Researcher: The target is an Lrp/AsnC family transcriptional regulator from Phycisphaerales.

Target sequence: MARKTGPRASTSSGKAGGSSSSGRNGSGAARSVSAGRGARVKFDEIDLAILDQLQRDSKITNAMLAQQVGISPPSTLERVRKLENEGIIRGYVALLDASAVNKGIVSIVHVTLRHHGKAELEDFRKEAAAFDEVQACWQTTGDEDFILKVVVTDMQQYEEFIVDKLSAIANIGRVRSNFCLGTIKDTTFVPLDSVANGGGE

Starting minibinder sequence: SPPRYDFDLDEDDPSPDSFLAGLKRFNEAQGGTLTENDVYHAFRQFARQLVNTEEEVDELAESQIYEDLLAEFLA

Modeller: All structures and binding effects discussed here are computed predictions, not laboratory measurements.

Researcher: The starting design is our reference. What does R44H, in the binder's second helix, do?

Modeller: Predicted affinity is far lower. Binder Arg44 lies against target Glu159 and forms a salt bridge with it. Histidine is shorter and mostly uncharged, so it probably cannot maintain that pairing, though the variant has no reliable pose to inspect.

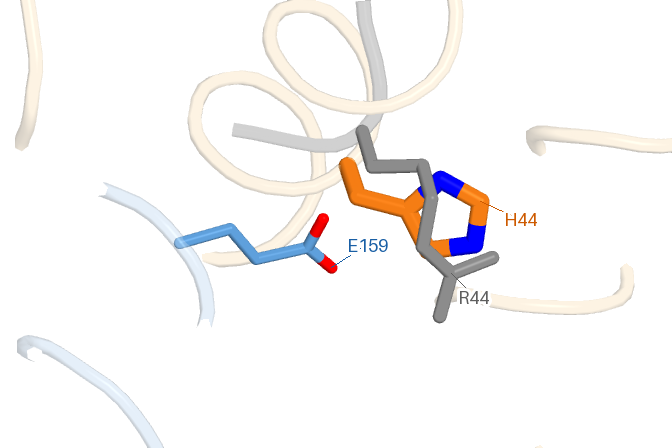
R44H beside target Glu159, with the old side chain gray, the new one orange and the target blue. In every panel, a dashed line is a polar contact in that particular model; a bond that most other predictions lack is treated as absent in the text.

Researcher: What about D6E, in the binder's strand?

Modeller: Predicted affinity is essentially unchanged, so the reference stays. Either acid forms a salt bridge with target Arg174, rests against Arg176 and pairs its backbone with Val175 and Ser177. There appears to be room for the extra methylene.

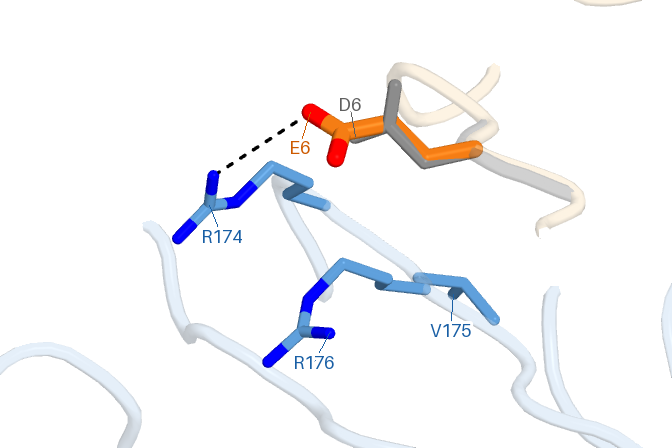
D6E with target Arg174, Val175 and Arg176.

Researcher: And H41Q, in the second helix?

Modeller: It is predicted to diminish binding sharply. Binder His41 sits against target Met155 and Gln156 and hydrogen-bonds to Glu159. The variant cannot be placed with confidence. Glutamine can also form hydrogen bonds, so the ring's shape may be what matters.

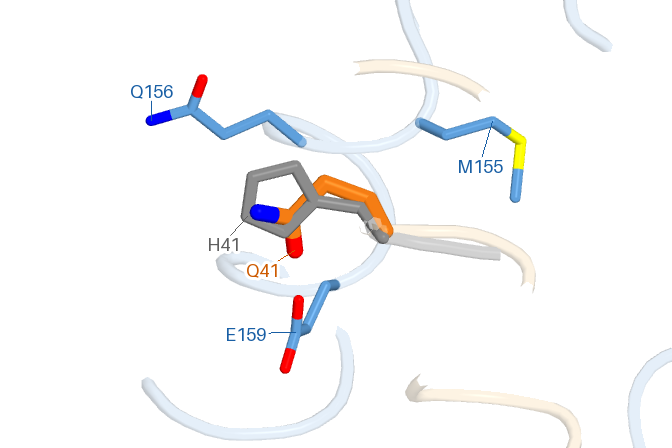
H41Q overlaid on the reference pose, with target Met155, Gln156 and Glu159.

Researcher: The next step pairs P3W and L9F, in the loops flanking the strand. How does it fare?

Modeller: Predicted affinity stays about level. Binder Pro3 nestles against target Ser167, Ile172 and Gly173, whereas tryptophan only grazes Val175. Binder Phe9 meets target Phe179, as leucine does. Losses elsewhere include the backbone bond from binder Asp8 to target Ser177, and the contacts do not explain why these cost so little.

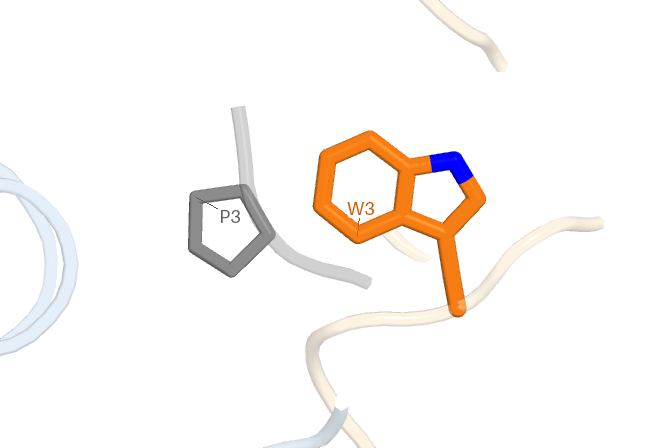
P3W, with the reference binder overlaid on the new pose.

Researcher: What happens with F26W and Q30V, both in the first helix?

Modeller: Predicted affinity is lower. Binder Trp26 keeps phenylalanine's contacts with target Ile105, Phe179 and Leu181 and adds Met155. Binder Val30 loses glutamine's hydrogen bond to the target Gly104 backbone and only brushes Leu181. Binder Tyr5 and Phe7 also lose their packing against target Ser167 and Tyr158, respectively. Either mutation could be responsible.

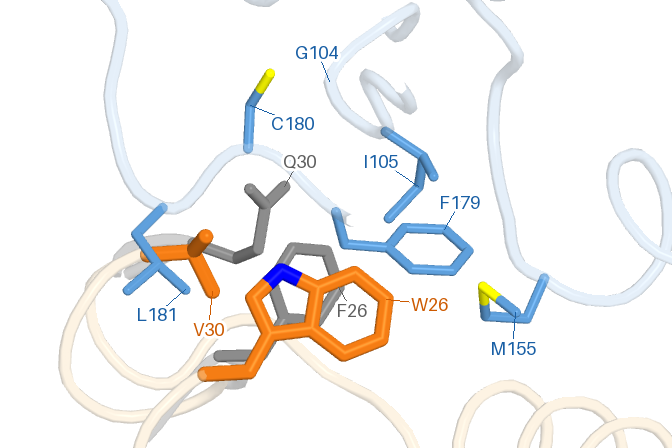
F26W and Q30V among target Gly104, Ile105, Met155, Phe179 and Leu181.

Researcher: How about P3R in the opening loop with D6S in the strand?

Modeller: Together they leave predicted affinity much the same. Binder Arg3 gives up proline's packing and scarcely reaches target Arg174. Binder Ser6 loses the salt bridge to that arginine but keeps the backbone bonds to target Val175 and Ser177. Several hydrogen bonds at the binder's tip disappear, while its Arg4 gains one to the target Ser167 backbone. The salt bridge seems dispensable in this combination.

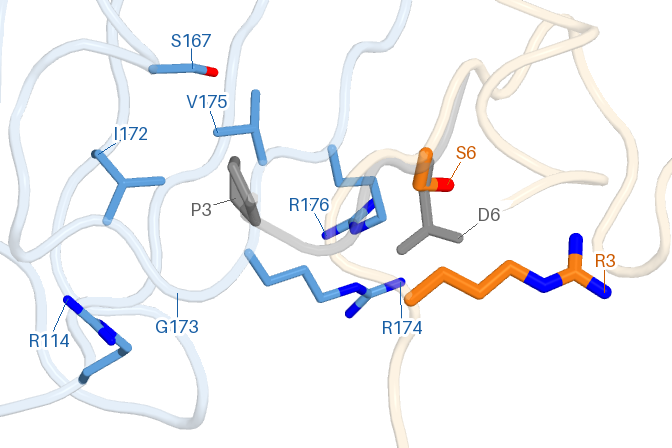
P3R and D6S with target Arg114, Ser167 and Ile172 through Arg176.

Researcher: What do F26I and D38L, one in each of the two helices, give?

Modeller: Much lower predicted affinity, with no dependable pose. Binder Phe26 covers target Ile105, Phe179 and Leu181. Binder Asp38 touches target Met155 and hydrogen-bonds to its backbone, despite the like charge of nearby Asp154. Leucine removes that repulsion but cannot make the side-chain bond, and isoleucine may underfill the ring's space. Their effects cannot be separated.

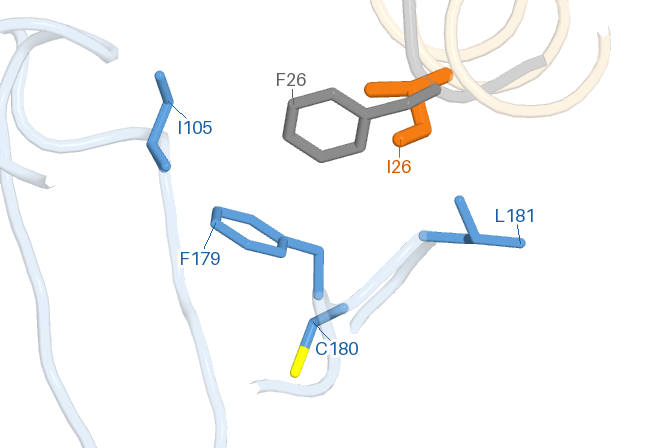
F26I overlaid on the reference pose, with target Ile105, Phe179, Cys180 and Leu181.

Researcher: And Y5R in the strand with A29L in the first helix?

Modeller: This pair is predicted to diminish binding greatly. Binder Tyr5 lies against target Ile162 and Ser167, hydrogen-bonding to the latter, while binder Ala29 touches target Leu181. A charge beside the nonpolar isoleucine may be costly, or the larger leucine may crowd its site, but no trustworthy pose is available to tell.

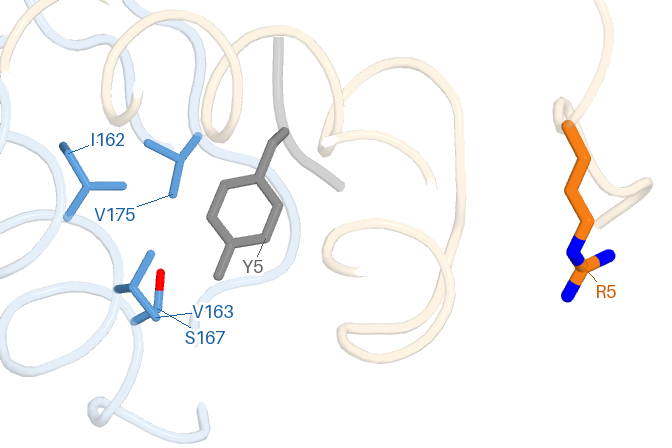
Y5R overlaid on the reference pose, with target Ile162, Val163, Ser167 and Val175.

Researcher: What about D38Y with R44N, both in the second helix?

Modeller: Again predicted affinity is far lower, and the binder's placement is uncertain. Asparagine cannot reproduce the salt bridge from binder Arg44 to target Glu159, and tyrosine may be too bulky where binder Asp38 meets the target Met155 backbone. The result fits a need for Arg44, which leaves the role of Asp38 unresolved.

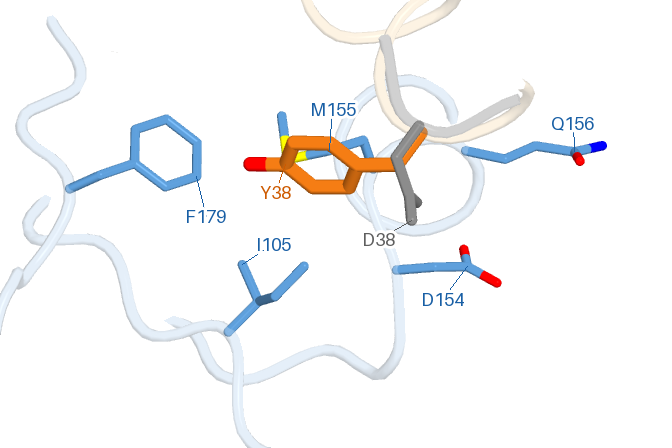
D38Y overlaid on the reference pose, with target Ile105, Asp154, Met155, Gln156 and Phe179.

Researcher: What does A29I do by itself, in the first helix?

Modeller: It makes no appreciable difference to predicted affinity. Isoleucine touches target Leu181 as alanine does, while binder Arg25 loses that contact. Binder Phe26 gains contact with target Met155 and binder Phe7 loses it. The added bulk seems only to redistribute the packing.

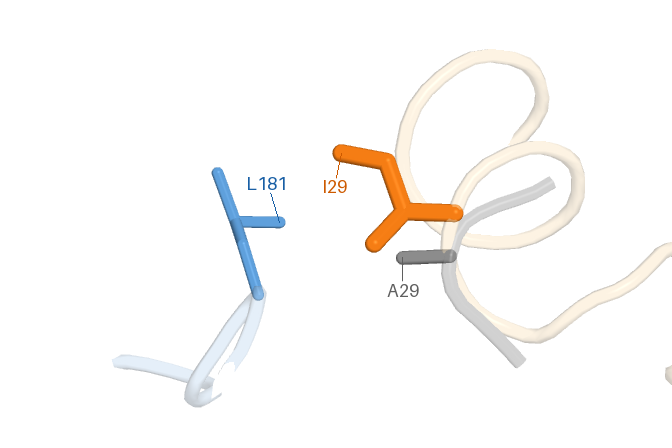
A29I beside target Leu181.

Researcher: Back in the opening loop, how does P3E compare?

Modeller: Predicted affinity is about equal to that of the reference. Glutamate trades proline's packing for a salt bridge with target Arg114 and a backbone bond with Gly173, while binder Pro2 loses its bond to target Arg114. The gains and losses plausibly cancel.

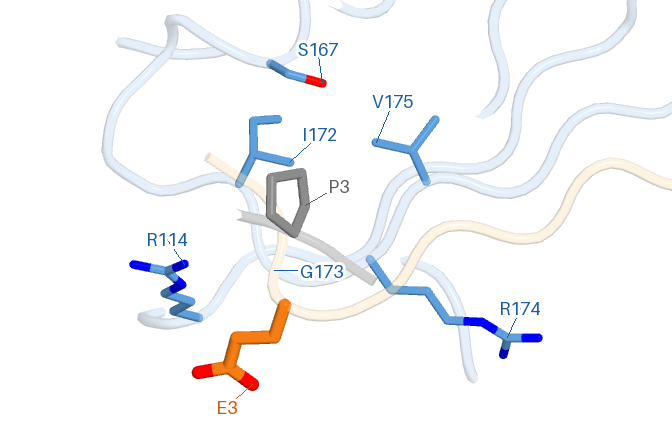
P3E with target Arg114, Ser167 and Ile172 through Val175.

Researcher: And P3K together with L34I, in the loop between the helices?

Modeller: They are predicted to diminish binding. Binder Lys3 loses proline's packing and only skims target Arg174, the pose shifts, and binder Ser1 and Pro2 lose their bonds to target Arg114. Lysine may be unwelcome near these arginines, yet arginine at position 3 is tolerated alongside D6S. L34I could contribute indirectly, although neither side chain there steadily touches the target.

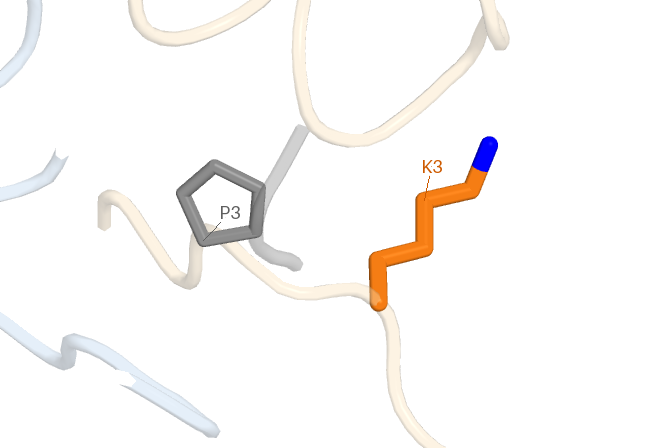
P3K, with the reference binder overlaid on the new pose.

Researcher: What comes of D8S, at the end of the strand?

Modeller: Predicted affinity is higher, and this becomes the reference. Both residues make the same backbone bond with target Ser177, and binder Tyr5 loses its packing against target Ser167, so the contacts do not explain the gain. Perhaps a small neutral side chain is easier than a charged one to accommodate beside the paired strands.

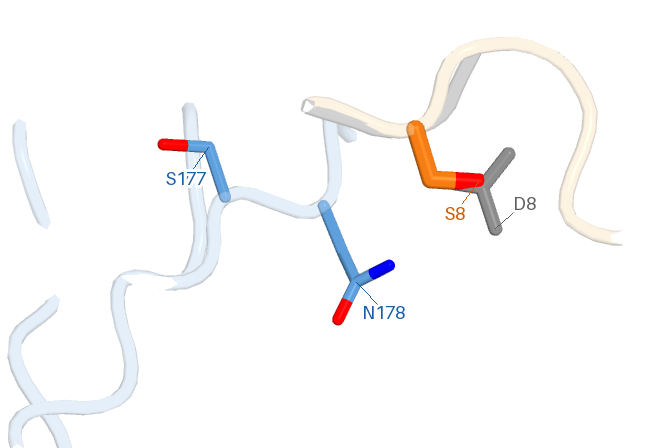
D8S with target Ser177 and Asn178.

Researcher: With D8S carried forward, what do A29V and Q30K do in the first helix?

Modeller: They give lower predicted affinity. Binder Val29 still touches target Leu181, and binder Lys30 keeps the hydrogen bond to the target Gly104 backbone, so the contacts offer no explanation. Valine's poor helix propensity or the added charge could be involved.

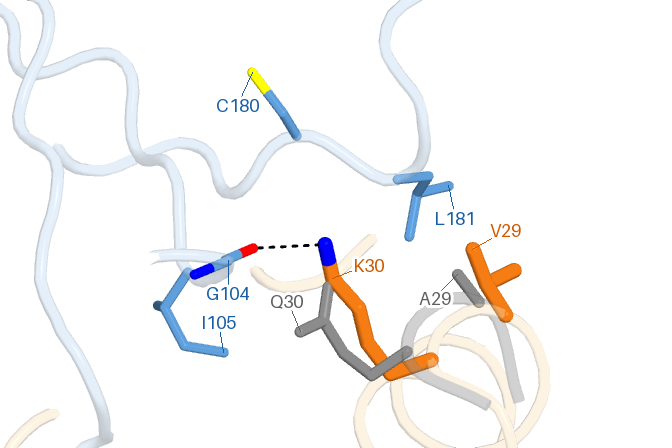
A29V and Q30K with target Gly104, Ile105, Cys180 and Leu181.

Researcher: How about S1G at the binder's tip with Q45M in the second helix?

Modeller: This step is predicted to boost binding, and both mutations join the reference. Binder Gly1 keeps a backbone bond to target Arg114 but loses serine's additional hydrogen bond. Binder Met45 retains glutamine's contact with target Glu159 and also reaches Ile162. A flexible nonpolar side chain suits that isoleucine and may account for the gain, but neither mutation is seen alone.

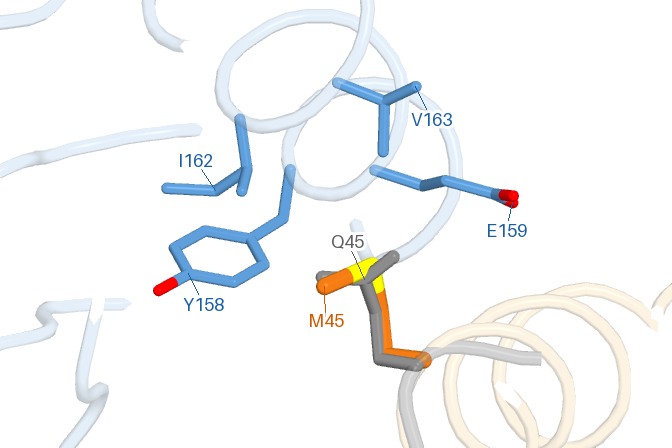
Q45M with target Tyr158, Glu159, Ile162 and Val163.

Researcher: On that background, what about D6E in the strand with V39A in the second helix?

Modeller: Predicted affinity hardly moves, and neither mutation is kept. Binder Glu6 again reproduces aspartate's contacts with target Arg174 through Ser177. Binder position 39 has no consistent target contact as valine or alanine, though binder Arg48 loses its packing against target Glu159.

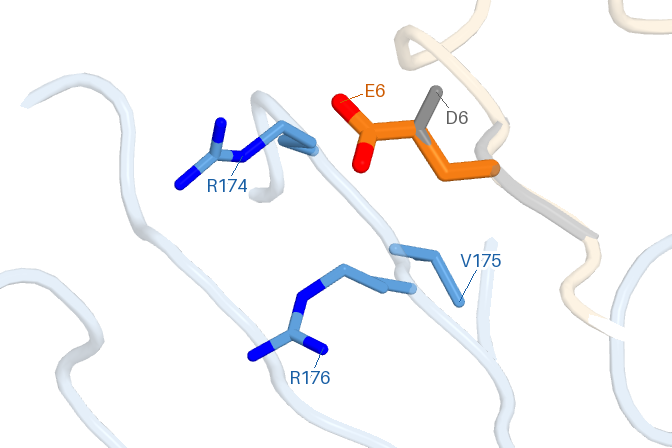
D6E beside target Arg174, Val175 and Arg176.

Researcher: Which design comes out best overall?

Modeller: The one carrying S1G, D8S and Q45M. Its predicted affinity is far higher than the starting design's, and its interface is modelled with confidence.

Final sequence: GPPRYDFSLDEDDPSPDSFLAGLKRFNEAQGGTLTENDVYHAFRMFARQLVNTEEEVDELAESQIYEDLLAEFLA

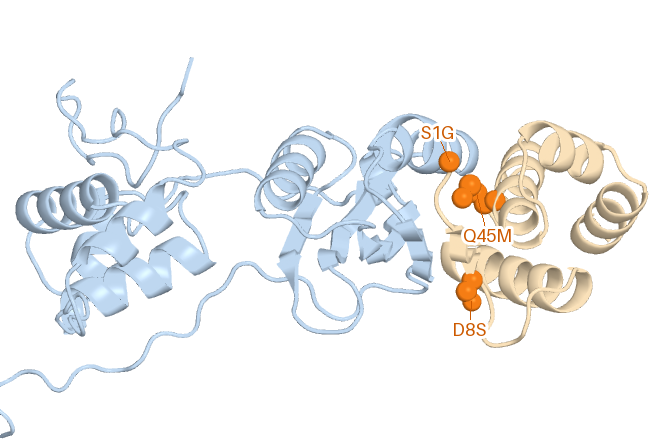
The final complex, with the target pale blue, the binder pale orange and S1G, D8S and Q45M marked by orange spheres.

Researcher: So what does this target want from a binder?

Modeller: The predictions favor a binder strand whose positions 4, 6 and 8 pair through their backbones with target Gly173, Val175 and Ser177. Position 6 accepts either acid, and position 8 does better as serine than as aspartate. The preceding loop tolerates several replacements at position 3, with no clear gain.

They also favor aromatic and nonpolar cover for the target's hydrophobic surface. In the best design, binder Tyr5 and Met45 meet target Ile162, binder Phe7 meets target Met155, Tyr158 and Phe179, and binder Phe26 meets target Ile105, Phe179 and Leu181. More bulk at binder position 29 brings no predicted benefit.

The clearest preferences surround target Glu159, which takes a hydrogen bond from binder His41 and salt bridges from binder Arg44 and Arg48. Keep the ring at 41 and the long, positive side chain at 44, since a single mutation at either is predicted to diminish binding greatly. The predictions also argue against replacing binder Tyr5, Phe26, Gln30 or Asp38, though that caution rests only on paired mutations.